The target is a helix-turn-helix XRE-family like protein: MNKRKSCVTYLYQDSLARRMKELGVSRSELATMTGLSPCTILTACNGRPVSVRTIAKILEHLQVDPSEEDDYWGIDPV

The starting antibody Fv, numbered sequentially along each chain, is: VH: EVQLVQSGAEVKKPGASVKVSCKASGFTITDYDMHWVRQRPGQGLEWIGWIDPDDGKTMFDPKFQGKARITVDASISTAYLELSRLRSDDTAVYYCSRLYIGYWGQGTLVTVSS VL: AVVMTQTPLSLPVTLGQPASISCKSSQSLQKSGGSSWLNWFQQRPGQSPKRLIYLASSRASGVPDRFSGSGSGTDFTLKISRVEAEDLGVYYCWQNIQYPITFGQGTKLEIK

In silico complex, binder last:
Amino acid sequence: MNKRKSCVTYLYQDSLARRMKELGVSRSELATMTGLSPCTILTACNGRPVSVRTIAKILEHLQVDPSEEDDYWGIDPV
Amino acid sequence: EVQLVQSGAEVKKPGASVKVSCKASGFTITDYDMHWVRQRPGQGLEWIGWIDPDDGKTMFDPKFQGKARITVDASISTAYLELSRLRSDDTAVYYCSRLYIGYWGQGTLVTVSS
Amino acid sequence: AVVMTQTPLSLPVTLGQPASISCKSSQSLQKSGGSSWLNWFQQRPGQSPKRLIYLASSRASGVPDRFSGSGSGTDFTLKISRVEAEDLGVYYCWQNIQYPITFGQGTKLEIK
């Protein structure tokens, strides 16, 4: 059992999809820009759990201002 | 608060190498790309390259490929820029930056003179 | 590489008056009909650059609303509606649509 995880983190699907459309960035381009695997990008875009590092890389490359980051991701207890 | 604190000014002779440090605080250095940018006297900004501190992947402007090396020591939250075979036209202020969101170090003057 | 061209390179101003700076790119900065990946930095004398505008028209946090960015594709403009003394310095446009990242030559905003 993984007792070390007390929370999961994820990107909000609608916020992420809207931002990618606004910038004209496909999932494939996002993988290239961030250096993250296509699998990780798919997981992130489907609103499934991803690491804080994955969230940080995606939001930075999508040029989300630090003051607006809370609109894009959430944290839930496990 | 986010801070990027760079090492002090350096004076070097042509042909030497220099290693500039950039210590990060207020954020986890492995979560974000670190960029290096230089500004030669009286001139504009030139992008050198970046590093992903998590996996060590780097990318450089072609004119710095083979001249510049970017590394990170995550244990002390510090990024480094190393320049080799210095020439007088490498005299510049060198900045580390979280470029996209506009956090910058204070700059490090490297002077190369014979 | 994407060439960024700023005009003018020196812009003498009178305090309280508007200022306008042009930036042109050698190729489109717009991805798939989305926003343009064009940014503006401000560098006050003796200081590090500061984020001003991103995605052509979005102001960074803490930037006064007298600053505005406009344009798309290859032609962009930074406007200051009323220049204040703290606005003096050098302004750079730059693109992050593709590597290498490239900057305009800079526009020095200085008193007439």

All structures and binding outcomes here are computed predictions, not measurements.

The first mutant changes heavy-chain aspartate 33, which hydrogen-bonds to target His61, to glycine. Predicted affinity is far lower than for the starting design, which remains the reference. The antibody has no reliable placement, so contacts cannot explain the loss; glycine may leave a gap or loosen the loop.

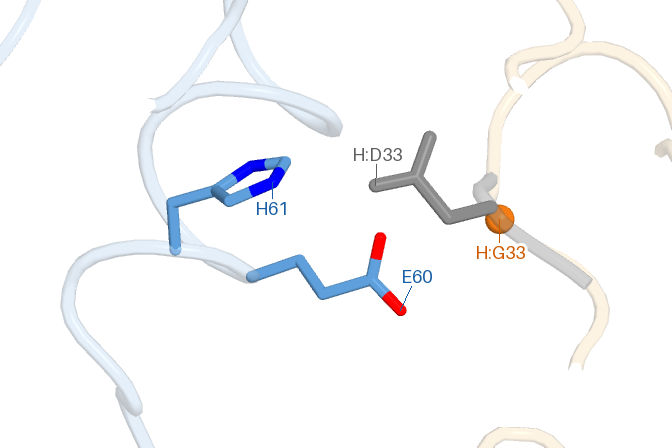
Heavy-chain aspartate 33 to glycine, with the old residue gray, the new one orange, and target Glu60 and His61 blue. The close-ups each come from a single predicted structure, whose polar contacts are dashed; the text goes by what most predictions agree on, which may be fewer bonds.

Next, heavy-chain tyrosine 32 to aspartate is paired with heavy-chain aspartate 54 to glutamate. Tyr32 rests on target Ala56 and Glu60, while Asp54 forms a salt bridge with target Arg53. The modelled interaction gets much weaker, and the binding geometry becomes uncertain. Replacing a ring with an acid beside Glu60 is a plausible cause, though either substitution could contribute.

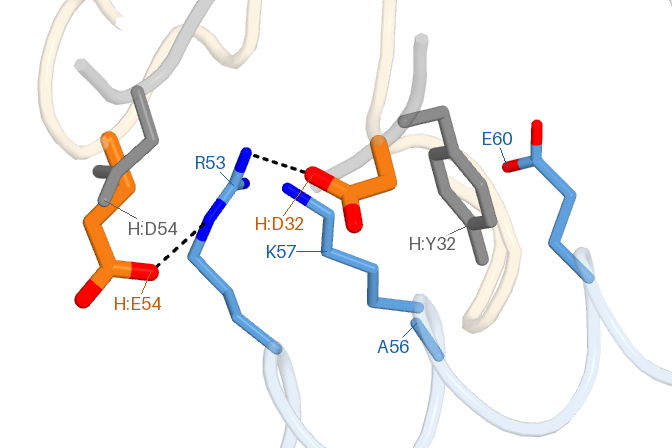
Heavy-chain tyrosine 32 to aspartate and aspartate 54 to glutamate, with target Arg53, Ala56, Lys57 and Glu60.

Heavy-chain aspartate 31 to tyrosine alters a residue lying against target Arg53. Predicted affinity is higher, and this mutant becomes the reference. Tyr31 keeps that contact and also reaches target Val52 and Ala56, so the ring probably helps by covering a nonpolar patch of helix that a short carboxylate suits poorly.

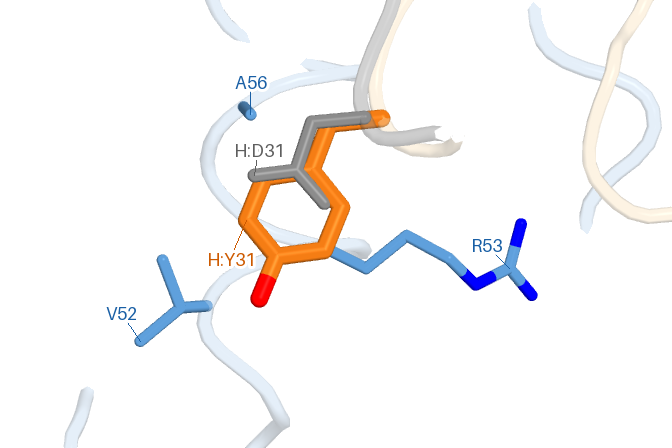
Heavy-chain aspartate 31 to tyrosine, with target Val52, Arg53 and Ala56.

Heavy-chain arginine 98 to tyrosine comes with light-chain tryptophan 37 to glutamine. Arg98 pairs with target Glu60, and Trp37 covers target Leu23, Val25, Met33 and Gln63. The result is a far weaker modelled interaction, without a dependable structure. Removing a complementary charge and an aromatic face could each be costly.

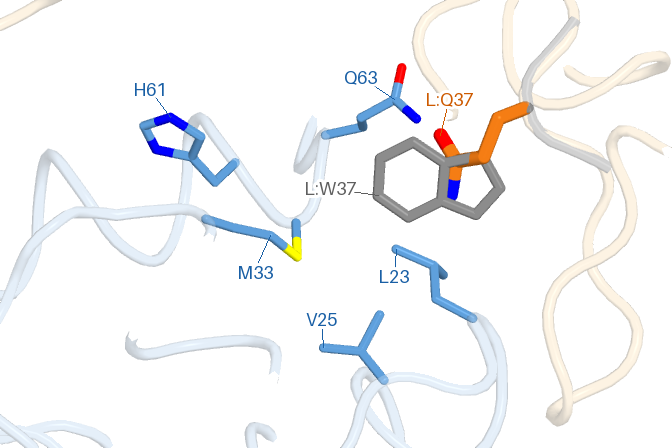
Light-chain tryptophan 37 to glutamine, overlaid on the reference pose, with target Leu23, Val25, Met33 and Gln63.

In the light chain, lysine 31 to aspartate is combined with serine 35 to alanine. Lys31 touches target Gly24 and forms a salt bridge with target Glu29; Ser35 hydrogen-bonds through both backbone and hydroxyl to the backbone of target Glu22. Predicted affinity falls sharply. No clear binding mode emerges, but repulsion from Glu29 and the missing hydroxyl are reasonable suspects.

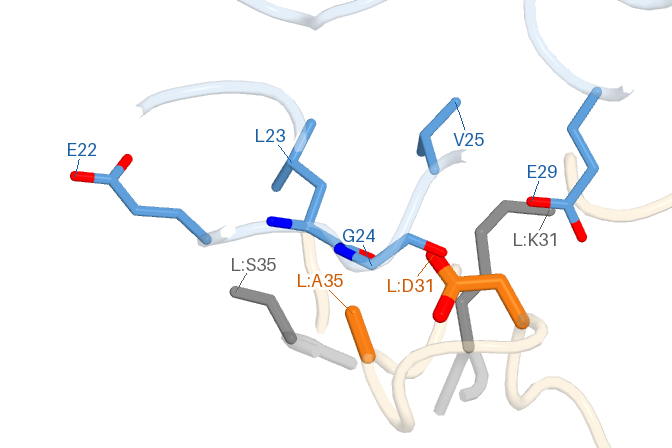
Light-chain lysine 31 to aspartate and serine 35 to alanine, with target Glu22, Gly24 and Glu29.

Another mutant takes heavy-chain aspartate 33 to tryptophan and light-chain tryptophan 37 to tyrosine, changing the partners of target His61 and the target's Leu23 patch, respectively. Predicted affinity is essentially unchanged, and the reference stays. Trp33 lies against target Thr34 and His61, while Tyr37 contacts Leu23 and hydrogen-bonds to its backbone. Light-chain Lys31 loses its salt bridge to target Glu29, so gains and losses may cancel.

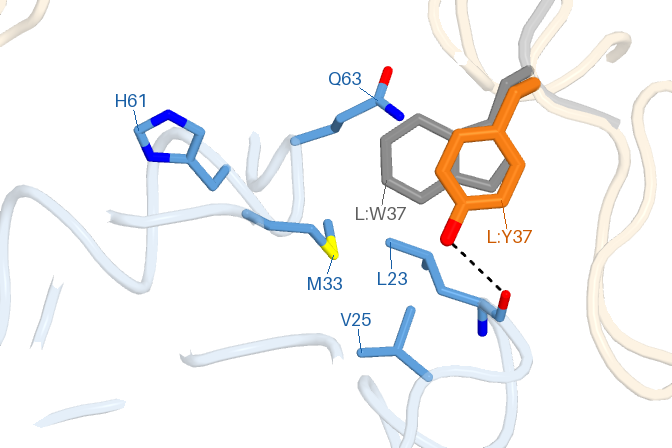
Light-chain tryptophan 37 to tyrosine, with target Leu23, Val25, Met33 and Gln63.

Heavy-chain tyrosine 103 to asparagine and light-chain asparagine 39 to isoleucine involve residues that only graze target Pro66 and Gln63, respectively. The modelled interaction gets weaker. Asn103 has no persistent partner, Ile39 still skims Gln63, and heavy-chain Tyr100 gains contact with target Glu60. These contacts do not explain the decline.

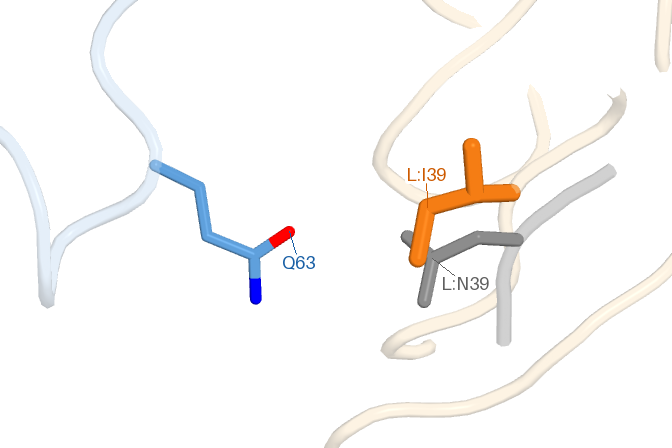
Light-chain asparagine 39 to isoleucine, with target Gln63.

Heavy-chain isoleucine 101 to leucine is tested with light-chain asparagine 39 to tyrosine. Ile101 sits against target Pro66, and Asn39 brushes target Gln63. Predicted affinity is lower. Leu101 meets target Glu60 and Gln63 instead of Pro66, while Tyr39 remains peripheral. The antibody shifts, gaining some contacts but losing others, including the hydrogen bond from heavy-chain Asp33 to target His61. Either new shape might disturb how the loops sit.

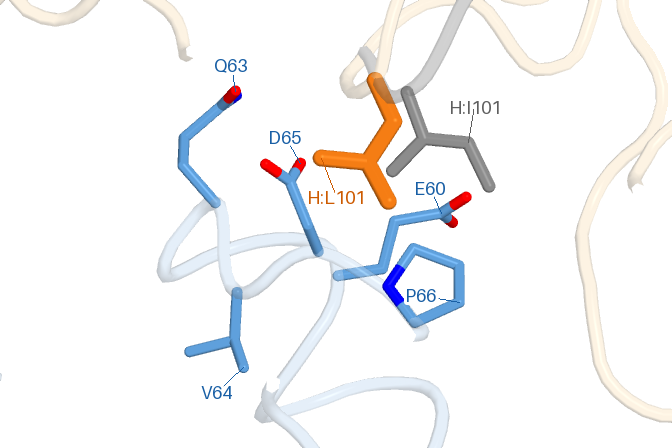
Heavy-chain isoleucine 101 to leucine, with target Glu60, Gln63 and Pro66.

Two light-chain substitutions follow, glycine 34 to tyrosine and tyrosine 54 to leucine. Gly34 lightly touches the target from Lys21 to Gly24, and framework Tyr54 skirts target Arg19, Gln63, Asp65 and Glu68. Together they make the modelled interaction much weaker. Tyr34 makes little contact, while Leu54 settles against target Leu23 and Gln63. Light-chain Ser35 loses its side-chain hydrogen bond to target Glu22, and light-chain Trp37 leaves Gln63, suggesting that their loop is disturbed.

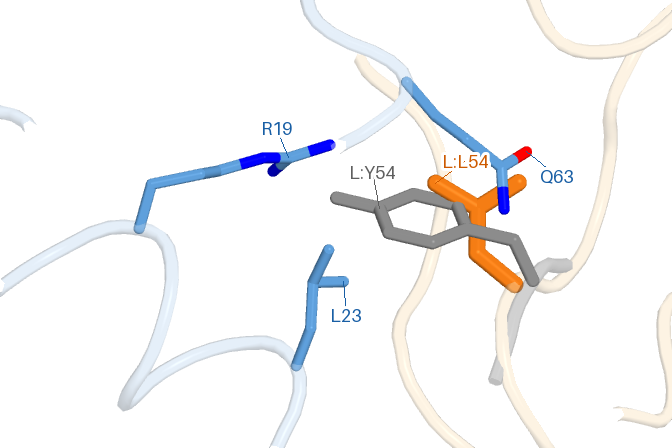
Light-chain tyrosine 54 to leucine, with the reference antibody overlaid on the new pose beside target Arg19, Leu23 and Gln63.

Light-chain tyrosine 54 to tryptophan changes that same loosely engaged framework residue alone. Predicted affinity comes out lower. Trp54 leans on target Arg19, while light-chain Trp37 gains a hydrogen bond to the backbone of target Leu23 and loses contact with target Gln63. The larger ring may upset neighbouring packing.

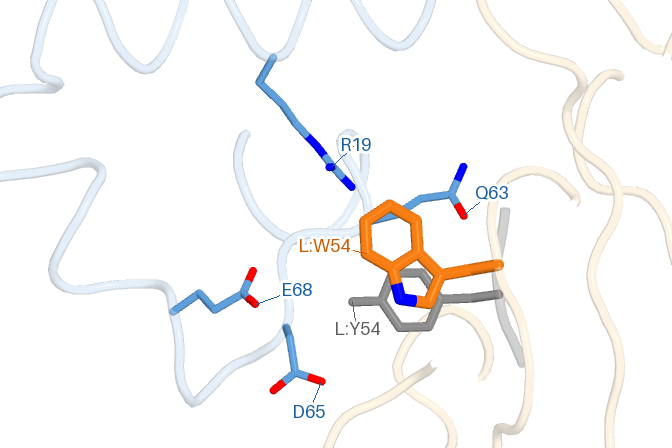
Light-chain tyrosine 54 to tryptophan, with target Arg19, Gln63, Asp65 and Glu68.

In the heavy chain, aspartate 33 to serine accompanies aspartate 52 to glutamate. Asp33 hydrogen-bonds to target His61, and Asp52 pairs with target Lys57. The modelled interaction weakens. Glu52 preserves the salt bridge, but Ser33 trades His61 for a backbone hydrogen bond with target Glu60. That exchange may be unfavourable, or the longer glutamate may cost more to hold in place.

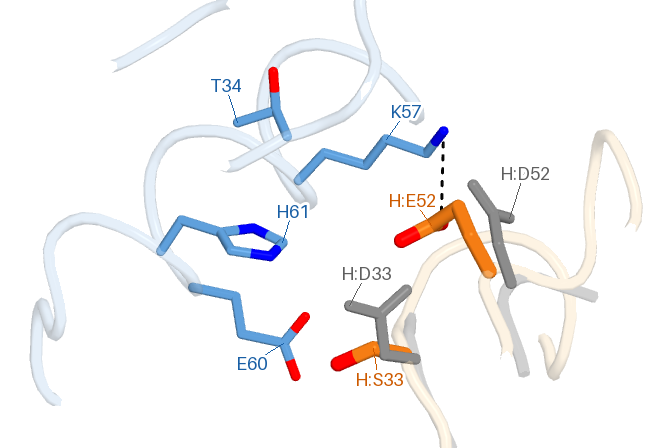
Heavy-chain aspartate 33 to serine and aspartate 52 to glutamate, with target Lys57, Glu60 and His61.

Light-chain leucine 55 to tryptophan enlarges a side chain nestled against target Leu23 and Gln63. This lowers predicted affinity. Trp55 keeps both partners and adds target Leu62, hydrogen-bonding to its backbone. New salt bridges appear elsewhere, but heavy-chain Tyr31 leaves target Ala56, and light-chain Ser35 loses its backbone pairing with target Glu22. The bulk seems to buy local contacts at the expense of the wider fit.

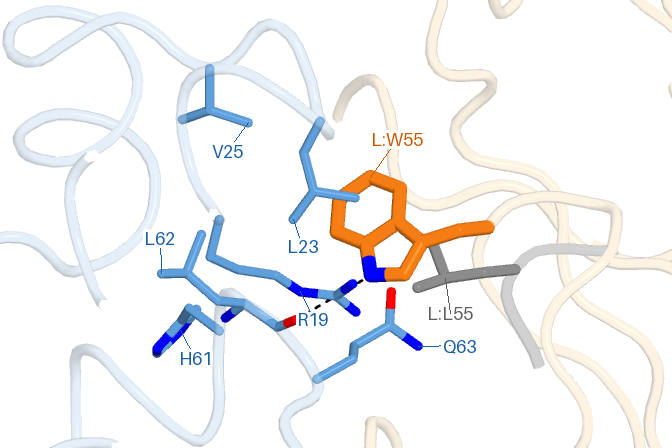
Light-chain leucine 55 to tryptophan, with target Leu23, Leu62 and Gln63.

Heavy-chain tyrosine 31 to lysine and tyrosine 32 to serine replace the rings that together cover target Val52, Arg53, Ala56 and Glu60. Predicted affinity is much lower. Lys31 finds no stable partner, and Ser32 hydrogen-bonds to Glu60. That bond probably cannot replace the aromatic packing, and lysine may also be repelled by Arg53.

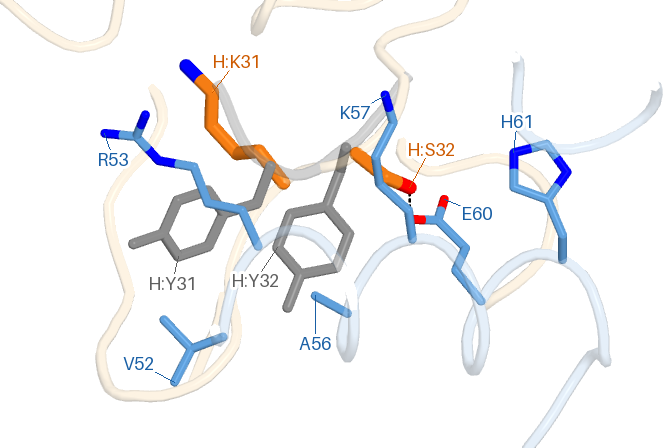
Heavy-chain tyrosine 31 to lysine and tyrosine 32 to serine, with target Val52, Arg53, Ala56 and Glu60.

Heavy-chain aspartate 33 to glutamate is joined by light-chain leucine 55 to arginine. Asp33 bonds to target His61, and Leu55 contacts target Leu23 and Gln63. The modelled interaction gets far weaker. Glu33 retains the hydrogen bond, Arg55 keeps only Leu23, and light-chain Lys31 loses target Gly24 and Glu29. A charge beside nonpolar Leu23 may be costly, though the longer acid could also contribute.

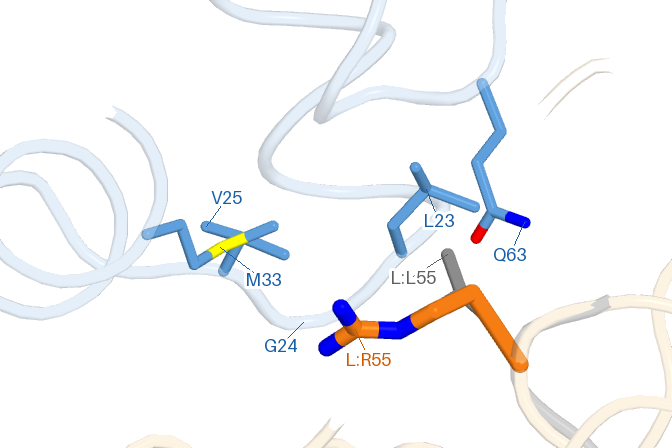
Light-chain leucine 55 to arginine, with the reference antibody overlaid on the new pose beside target Leu23, Gly24 and Gln63.

Heavy-chain tyrosine 103 to valine comes with light-chain tryptophan 37 to phenylalanine. Tyr103 just brushes target Pro66, while Trp37 spans target Leu23, Val25, Met33 and Gln63. The modelled interaction gets stronger, and both substitutions enter the reference. Val103 makes no lasting target contact, Phe37 rests on Leu23 alone, and heavy-chain Tyr100 gains contact with target Glu60. Smaller side chains may let the interface settle better, but neither substitution can be credited separately.

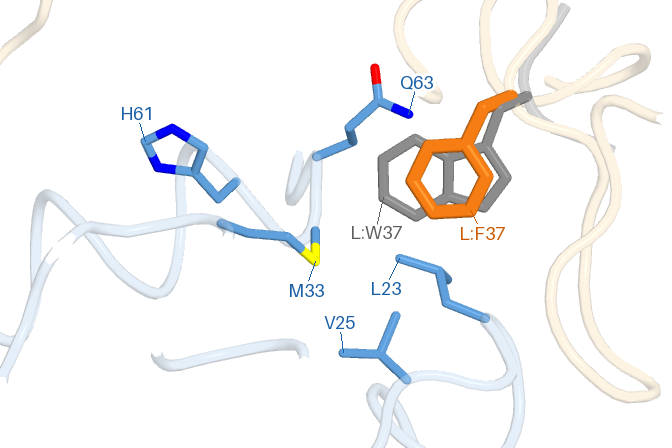
Light-chain tryptophan 37 to phenylalanine, with target Leu23, Val25, Met33 and Gln63.

Heavy-chain isoleucine 101 to lysine puts a charge on the residue touching target Pro66. Predicted affinity is lower, so the reference stands. Lys101 contacts target Glu60, hydrogen-bonds to the backbone of target Val64 and pairs with target Glu69, while light-chain Arg51 loses its salt bridge to target Asp65. The new polar contacts apparently do not repay that loss and the missing proline packing.

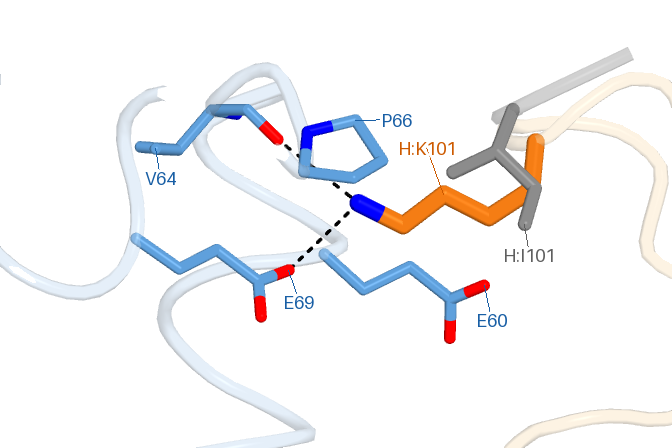
Heavy-chain isoleucine 101 to lysine, with target Glu60, Val64, Pro66 and Glu69.

The best design carries heavy-chain aspartate 31 to tyrosine, heavy-chain tyrosine 103 to valine and light-chain tryptophan 37 to phenylalanine. Its interface is confidently modelled, and its predicted affinity is far higher than at the start.

Its sequence is: VH: EVQLVQSGAEVKKPGASVKVSCKASGFTITYYDMHWVRQRPGQGLEWIGWIDPDDGKTMFDPKFQGKARITVDASISTAYLELSRLRSDDTAVYYCSRLYIGVWGQGTLVTVSS VL: AVVMTQTPLSLPVTLGQPASISCKSSQSLQKSGGSSFLNWFQQRPGQSPKRLIYLASSRASGVPDRFSGSGSGTDFTLKISRVEAEDLGVYYCWQNIQYPITFGQGTKLEIK

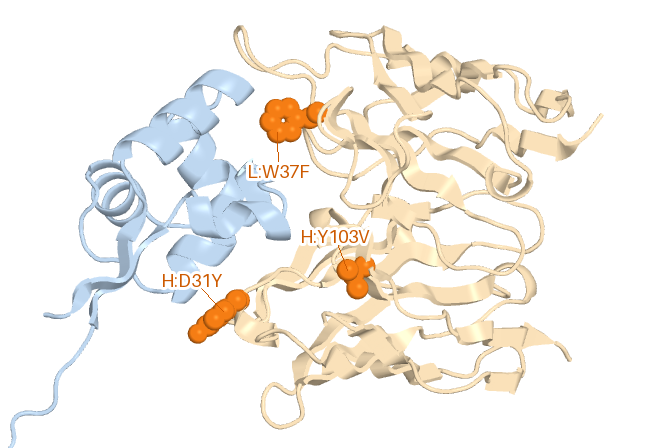
The whole final complex, with the target pale blue, the antibody pale orange and the substituted side chains as orange spheres.

Against this target, the predictions favor aromatic packing bordered by complementary charges. Heavy-chain Tyr31 and Tyr32 cover the target helix around Ala56, while heavy-chain Asp54, Asp52 and Arg98 pair with target Arg53, Lys57 and Glu60, respectively. Heavy-chain Asp33 engages target Lys57 and His61, although tryptophan is tolerated there in one combination. Heavy-chain Tyr100 lies over target Glu60 and Gln63, and heavy-chain Ile101 gives target Pro66 a nonpolar partner.

In the light chain, the predictions favor an aromatic residue at 37, where phenylalanine suffices, and leucine at 55, both against target Leu23, with tyrosine kept at 54. Light-chain Lys31 and Arg51 complement target Glu29 and Asp65, while light-chain Ser35 and Asn96 hydrogen-bond to the target's Glu22 backbone and to its Gln63.

The models disfavor glycine at heavy-chain 33, lysine at heavy-chain 101 and tryptophan at light-chain 54 or 55. Less directly, paired substitutions argue against placing acids at heavy-chain 32 or light-chain 31, or exchanging the packing rings for flexible polar side chains. Extra contacts alone do not raise predicted affinity; preserving the fit across both chains appears to matter more.